Researcher: The binder covers a mostly helical surface of a HEAT repeat domain-containing protein from Hyphomicrobiales, where small and hydrophobic side chains lie among acidic ones.

The target, possibly one domain of the protein: MYIEKDALVGRCEPVSARVVRAAHLARQCVDQHQPDQVRAQAEAALTLLLDDPSPKVRMAMADVLSTSVHSPLHIVTALVADQPEVAGYILARSTLLNDADLIDRVAYGAPTMQVLIAARPHVSFAVSAAIAELGSNDAVD

The starting 65-residue minibinder: VSRFLSPEEREADAARRERDKREIAEGRARAFRVIVAANPGLSRAEIEDLARLISRRMPRLIALV

Predicted structure:
């Protein structure tokens, strides 16, 4: 797969097309049946899409990447630091974040981050304790 | 919401944040190299535009290109 010139200047396409492309690149990036070069080029294109001005584009890639253990760590790290609508996918789902990463978000994050972390299917005792100590009532059912 | 942390906890938090910044910067540098290598038809202006996009986040990485 070649990295398209449009990925370099993405401003020319409508948001709906960029959303579809971001989701497609994210699927290619984490698909272990893809050749190494295809995955590397998809990862590079996604790295540029971290700077896409539309949160819908960044949400599309976050949605796909949030459920894979093969997601590139630097992309997940950047997405979890993004605005709540984007970061929420990572905070609620990703297994690439360890307890320390989650506790940092409880300690220094906005109340919406604490609610998203509390919504994970499984949280460790340490993360649960941090939510109870530092979180708002909205994060605790 | 910030709260009082022990000196050890504050140092560990700072180290994790710095590690995350390095991870992101290194990922952006790898992406730059992959894109340039995969697109031999890129003009000098296009390469410079890509470098500027990446360098807003990590100016030191521009010097390596």
């Amino acid at each position: 797969m070649y990295i398209e010139k449009d990925a370099l200047v993405g401003r020319c396409e409508p948001v709906s097309a960029r959303v579809v492309r971001a989701a497609h690149l994210a699927r290619q990036c984490v698909d272990q049946h893809q050749p190494d070069q295809v995955r590397a080029q998809a990862e590079a294109a996604l790295t540029l899409l971290l700077d896409d001005p539309s949160p819908k584009v960044r949400m599309a890639m976050a949605d796909v990447l949030s459920t894979s253990v093969h997601s590139p760590l630097h992309i997940v790290t950047a997405l979890v630091a993004d605005q709540p609508e984007v970061a929420g996918y990572i905070l609620a789902r990703s297994t690439l974040l360890n307890d320390a990463d989650l506790i940092d978000r409880v300690a220094y994050g906005a109340p919406t981050m604490q609610v998203l972390i509390a919504a994970r299917p499984h949280v460790s005792f340490a993360v649960s304790a941090a939510i109870a100590e530092l979180g708002s009532n909205d994060a605790v059912d | 919401v910030s709260r009082f942390l022990s000196p050890e906890e504050r140092e560990a938090d700072a180290a994790r944040r710095e590690r995350d910044k390095r991870e992101i910067a290194e990922g952006r540098a790898r992406a730059f190299r992959v894109i340039v290598a995969a697109n031999p038809g890129l003009s000098r202006a296009e390469i410079e535009d890509l470098a500027r996009l990446i360098s807003r986040r990590m100016p030191r990485l521009i010097a390596l290109v």

How do they meet?

Modeller: Every structure and outcome here is a computed prediction, with no assay behind it. The binder's first helix runs across target Ala44, Thr47, Leu73, His74 and Thr77, forming salt bridges with Glu43, Asp51 and Asp101. Its second helix touches target Lys5, Leu8 and Leu48. All mutations are in the binder, and the starting sequence is our first working design.

Researcher: What does p.Arg57Lys do? This second-helix arginine has no stable contact.

Modeller: Predicted binding is about the same, so Arg57 stays. The pose shifts and the lysine rests against target Asp51, without evident benefit.

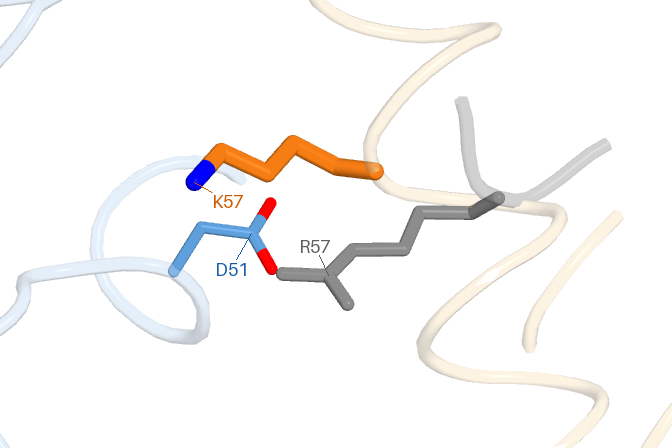
Close-up of p.Arg57Lys near target Asp51, with the old binder overlaid on the new pose, the old side chain gray, the new one orange and target residues blue. Here and below, any dashes link polar atoms that lie close in one sampled model; the text follows the consensus of the predictions, so the two can differ.

Researcher: Consider p.Arg16Glu + p.Leu42Met + p.Leu50Phe. In the target, Arg16 touches Ala100, Leu42 touches Leu8, and Leu50 touches Leu8 and Leu48.

Modeller: The mutant comes out behind in the prediction and is dropped. Glu16 pairs with target Arg105 but sits near the like-charged Asp104. Met42 loses contact, Phe50 keeps only target Leu8, and the shifted pose breaks binder Arg28's salt bridge to Asp51. Repulsion and poorer packing may both contribute.

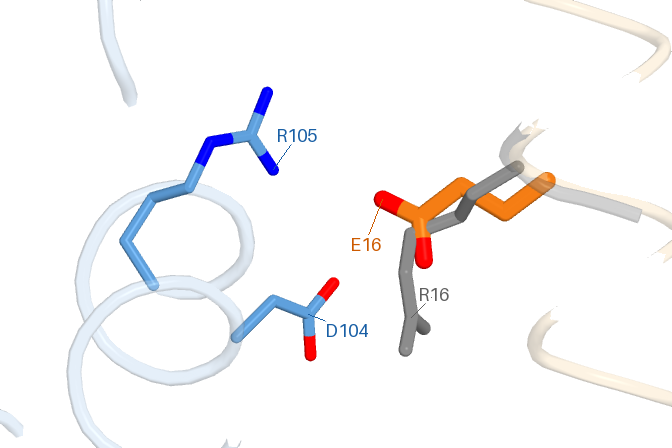
Close-up of p.Arg16Glu with target Asp104 and Arg105, the old binder overlaid on the new pose.

Researcher: And p.Ala38Asp, where the first-helix alanine grazes target Gln41?

Modeller: Predicted affinity hardly moves, and Ala38 remains. The aspartate hydrogen-bonds to Gln41, perhaps only repaying the cost of shedding water.

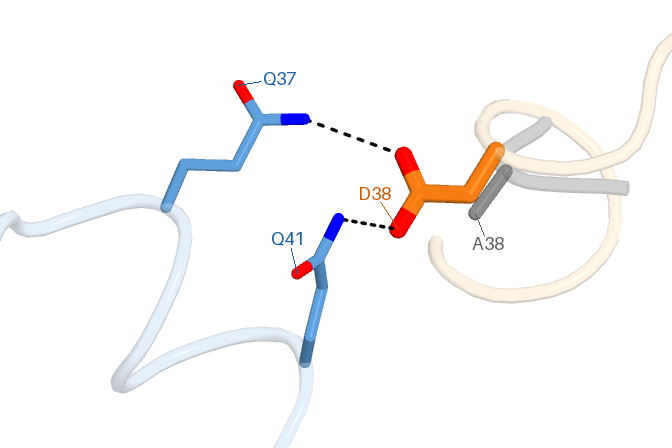
Close-up of p.Ala38Asp with target Gln37 and Gln41.

Researcher: What about p.Ser2Leu + p.Gly27His + p.Asn39Trp? Loop residues Ser2 and Asn39 contact target Tyr108 and Ile3 respectively, while Gly27 brushes target Thr47 and His74.

Modeller: It is far less likely to bind, by the model, and is set aside. No reliable pose emerges. Added bulk could crowd the interface, but no single mutation can be blamed.

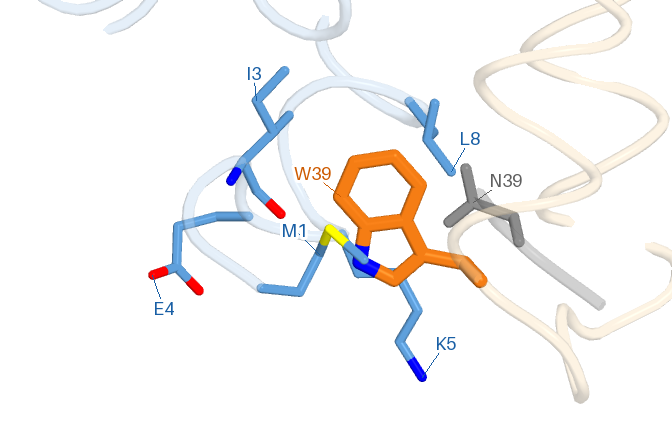
Close-up of p.Asn39Trp with target Met1, Ile3, Glu4, Lys5 and Leu8.

Researcher: Ile35, in the first helix, sits against target Ile3, Ala44 and Leu48. How does p.Ile35Ala fare?

Modeller: Predicted binding is weaker, so isoleucine stays. Alanine only skims target Ile3 and Leu8, and probably leaves this hydrophobic patch underfilled.

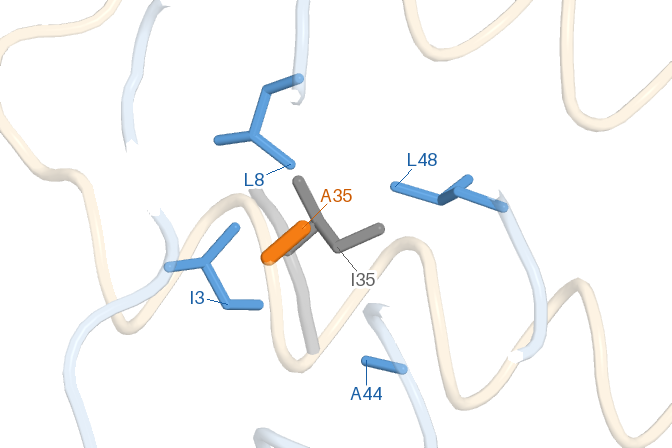
Close-up of p.Ile35Ala with target Ile3, Leu8, Ala44 and Leu48.

Researcher: Take p.Ser2Glu + p.Leu5Tyr + p.Ile24Tyr. Ser2 and Leu5 lean on target Tyr108, and Ile24 on target Thr77 and Ala78.

Modeller: The predicted effect is strongly negative, and none is kept. The model cannot place the binder confidently. A tyrosine ring may be too large for Ile24's seat, though the loop changes could also matter.

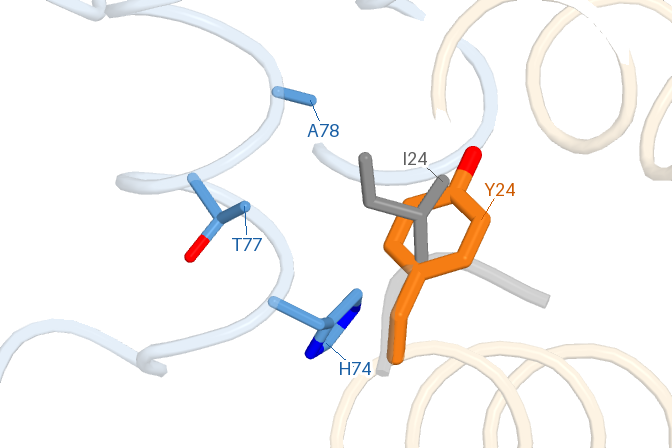
Close-up of p.Ile24Tyr with target His74, Thr77 and Ala78.

Researcher: How about p.Ile35Leu + p.Arg44Asp + p.Leu61Thr? Ile35 covers that hydrophobic patch, while the second-helix Arg44 and Leu61 make no lasting contact.

Modeller: This combination is expected to enhance affinity and becomes the working design. In a shifted pose, Leu35 keeps target Ala44 and Leu48 and trades Ile3 for Leu8. Asp44 and Thr61 stay clear of the target. Leucine's shape may fit better, but the other mutations could act indirectly, so the credit stays with the set.

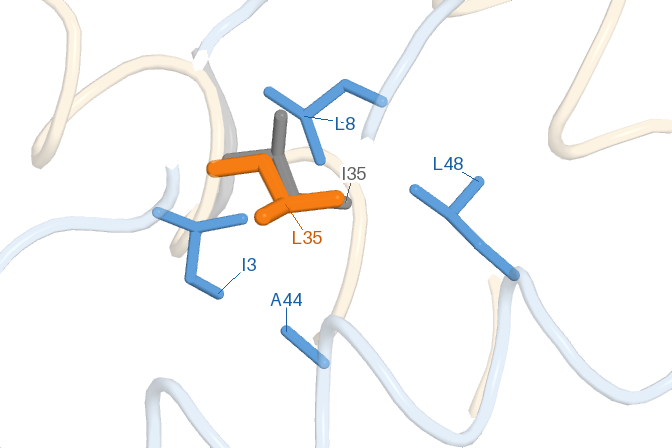
Close-up of p.Ile35Leu with target Ile3, Leu8, Ala44 and Leu48.

Researcher: What follows from p.Glu23Arg + p.Gly27Glu + p.Ala31Leu? Along the first helix, Glu23 meets target Leu73 and His74, Gly27 skims Thr47 and His74, and Ala31 meets Ala44 and Thr47.

Modeller: Predicted binding is much weaker, and we keep the working design. There is no dependable pose. Glycine and alanine let helices approach closely, so enlarging them may push the partners apart.

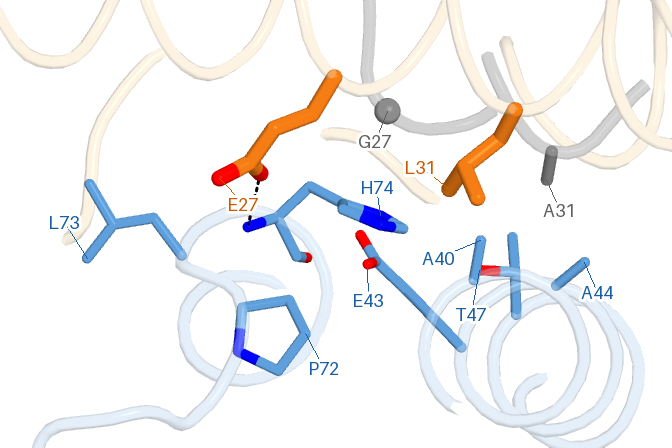
Close-up of p.Ala31Leu and p.Gly27Glu with target residues including Glu43, Ala44, Thr47 and His74.

Researcher: Now p.Val1Ile + p.Leu35Tyr + p.Ala38Leu. Val1 has no steady partner, Leu35 contacts target Leu8, Ala44 and Leu48, and Ala38 rests on target Gln41.

Modeller: The mutant falls far behind in the prediction and is discarded. Ile1 remains free, and Leu38 adds target Gln37. Tyr35 touches target Ile3 and Ala44 but loses both leucines, and the pose shifts. The ring may fit poorly, though its effect isn't isolated.

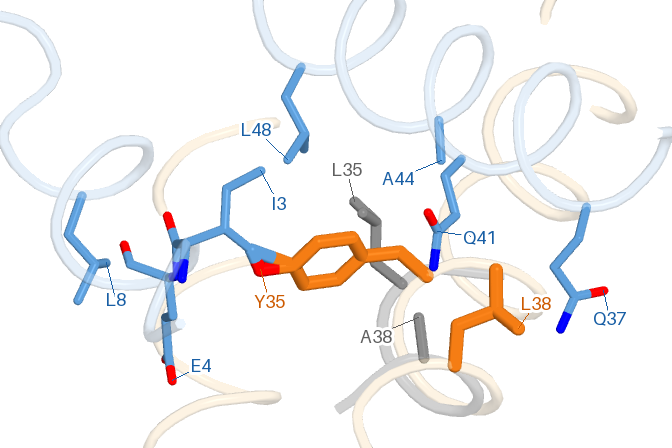
Close-up of p.Leu35Tyr and p.Ala38Leu with target residues including Ile3, Leu8, Gln37, Gln41, Ala44 and Leu48.

Researcher: And p.Leu35Asn alone, at that same patch?

Modeller: It is expected to reduce affinity sharply, so leucine stays. No convincing pose forms. Asparagine is near leucine in size but polar, suggesting that the patch needs hydrophobic character as well as filling.

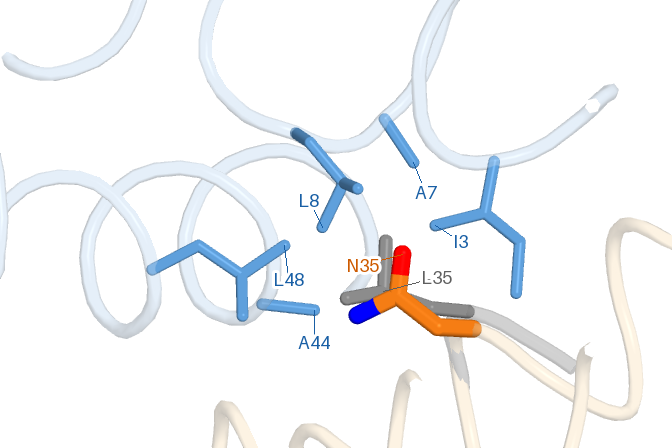
Close-up of p.Leu35Asn with target Ile3, Ala7, Leu8, Ala44 and Leu48.

Researcher: What of p.Asp13Gln + p.Asn39Asp + p.Arg56Glu? Asp13 lies near the like-charged target Asp104, Asn39 grazes target Leu8, and Arg56 forms a salt bridge with target Asp51.

Modeller: The prediction is roughly level, and the working design stands. The pose shifts, with Gln13 hydrogen-bonding to target Asp104 and touching Tyr108. Asp39 meets target Tyr2, while Glu56 loses contact. Relieved repulsion might offset the lost salt bridge.

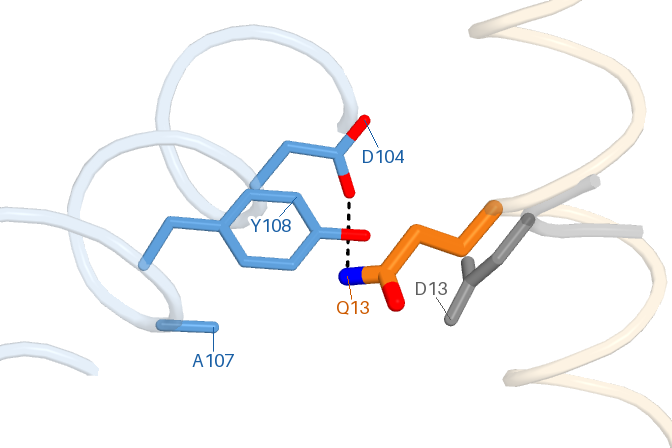
Close-up of p.Asp13Gln with target Asp104, Ala107 and Tyr108.

Researcher: Arg57 still lacks a stable partner. What does p.Arg57Glu give?

Modeller: The predicted effect is neutral, and arginine is retained. Glutamate scarcely reaches target Asp51 in a shifted pose. Together with the lysine result, this suggests that charge here matters little in these designs.

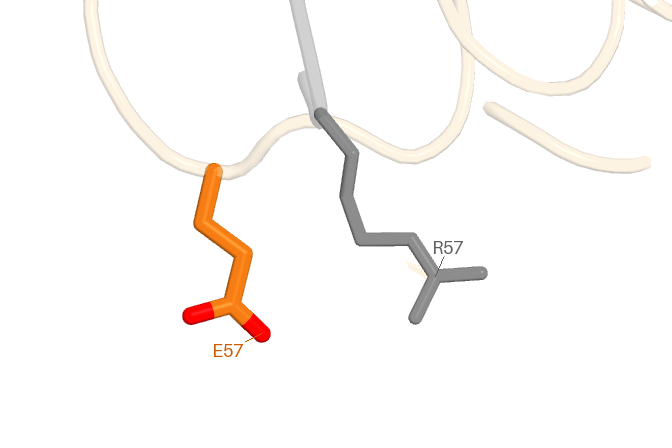
Close-up of p.Arg57Glu, the old binder overlaid on the new pose, with no target residue near enough to draw.

Researcher: Consider p.Arg17His + p.Glu23Phe + p.Gly27Tyr. Arg17 has no regular contact, Glu23 lies on target Leu73 and His74, and Gly27 brushes target Thr47 and His74.

Modeller: By the model, this mutant is much less likely to bind, and it is rejected. Its pose is unresolved. Every replacement of Gly27 so far accompanies this result, which suggests tight space, though other mutations always come with it.

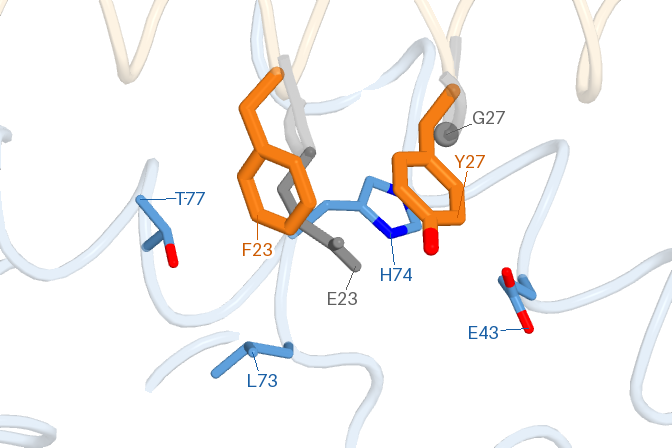
Close-up of p.Glu23Phe and p.Gly27Tyr with target Glu43, Leu73, His74 and Thr77.

Researcher: Arg28, in the first helix, lies against target Thr47 and forms a salt bridge with Asp51. What happens with p.Arg28Tyr?

Modeller: Predicted binding is much stronger, making this the working design. Tyrosine gives up the salt bridge but stays against Thr47 and hydrogen-bonds to its backbone. As the pose shifts, binder Leu53 reaches target Leu8, binder Arg57 bonds to the backbone of target Leu48, and binder Asp13 meets target Tyr108. The rigid ring may seat both helices better than a flexible arginine does.

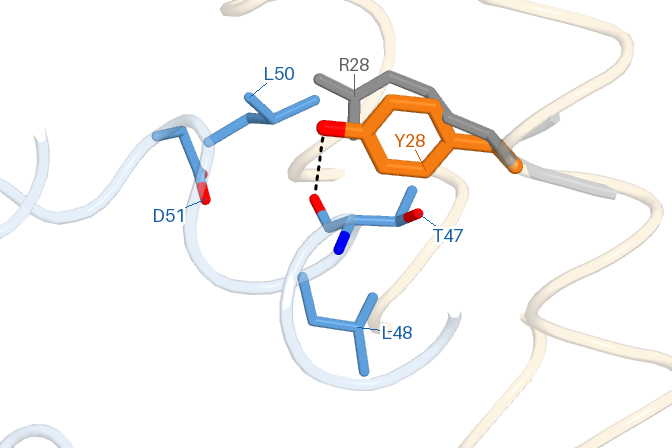
Close-up of p.Arg28Tyr with target Thr47, Leu48, Leu50 and Asp51.

Researcher: How does p.Glu23Leu + p.Arg30Ala + p.Ala38Val compare? Glu23 touches target Leu73 and His74, Arg30 bonds to target Glu43 and His74, and Ala38 touches target Gln41.

Modeller: The predicted effect is negative, so we leave these out. Leu23 keeps the same partners and Val38 adds target Gln37, but Ala30 loses the salt bridge and hydrogen bond. That loss is a plausible cause, though not isolated.

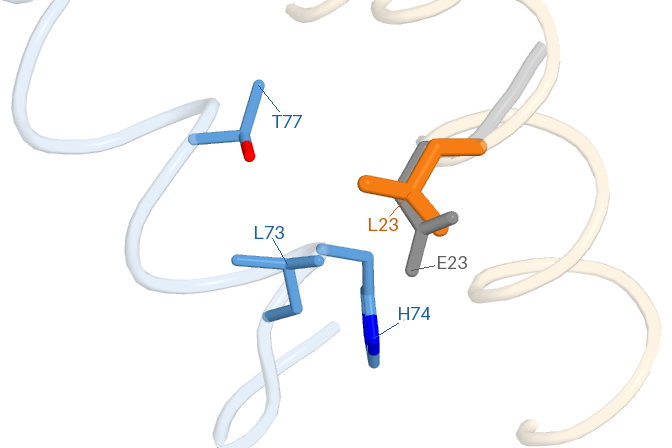
Close-up of p.Glu23Leu with target Leu73, His74 and Thr77.

Researcher: And p.Ile54Val, where the second-helix isoleucine just reaches target Leu48?

Modeller: This is expected to reduce affinity, and Ile54 stays. Valine makes no stable contact. Binder Tyr28 gains contacts with target Leu50 and Asp51, but binder Arg30's salt bridge, Leu53's packing and Arg57's backbone bond disappear. Isoleucine may help position the helices, since its direct contact explains little.

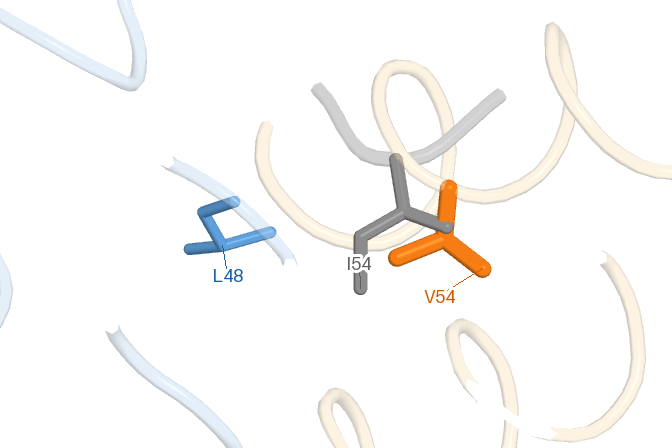
Close-up of p.Ile54Val with target Leu48.

Researcher: What about p.Tyr28Gly + p.Ala38Arg + p.Asn39Gln? Tyr28 holds target Thr47, Ala38 touches target Gln41, and Asn39 hydrogen-bonds to the backbone of target Tyr2 and Ile3.

Modeller: It comes out far behind in the prediction and is not adopted. The pose shifts, leaving Gly28, Arg38 and Gln39 only grazing target His74, Gln41 and Leu8 respectively. Binder Arg16 also loses its salt bridge to target Asp104, though Arg17 gains one. Losing the ring and the backbone bonds probably contributes, and glycine may loosen the helix.

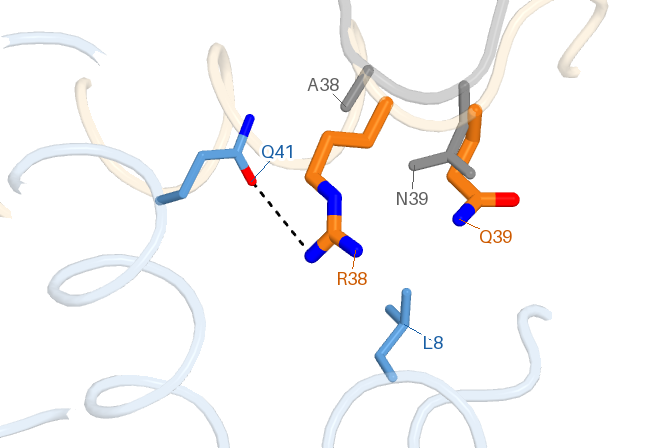
Close-up of p.Asn39Gln and p.Ala38Arg with target Leu8 and Gln41, the old binder overlaid on the new pose.

Researcher: Which design is best overall?

Modeller: It is p.Arg28Tyr + p.Ile35Leu + p.Arg44Asp + p.Leu61Thr, with a confidently modelled interface and far stronger predicted binding than the start.

Its sequence: VSRFLSPEEREADAARRERDKREIAEGYARAFRVLVAANPGLSDAEIEDLARLISRRMPRTIALV

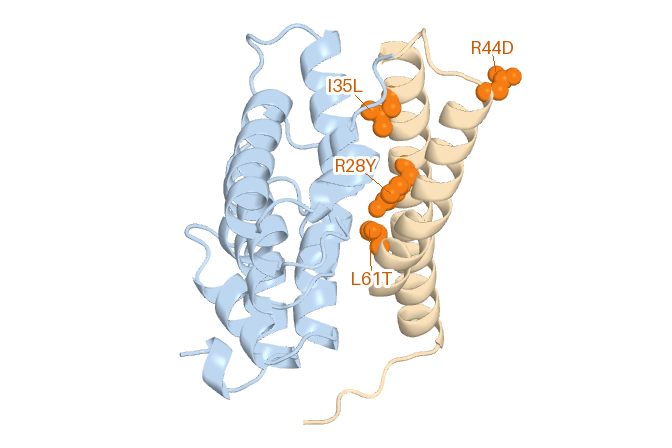
The whole final complex, with the target pale blue, the binder pale orange and side chains that differ from the start as orange spheres.

Researcher: What does this target want from a binder?

Modeller: The predictions favor tyrosine at binder position 28, against target Thr47, and a branched aliphatic side chain such as leucine at 35, over target Ala44 and Leu48. They also favor keeping Ile54. With less certainty, since the evidence comes from combined mutations, they favor small residues at 27 and 31, Ile24 on target Thr77 and Ala78, Asn39 at the target's N-terminal backbone, and arginines at 16 and 30 facing target Asp104 and Glu43. They argue against a tiny or polar residue at 35, and probably against a ring there or added bulk where the first helix lies closest to the target.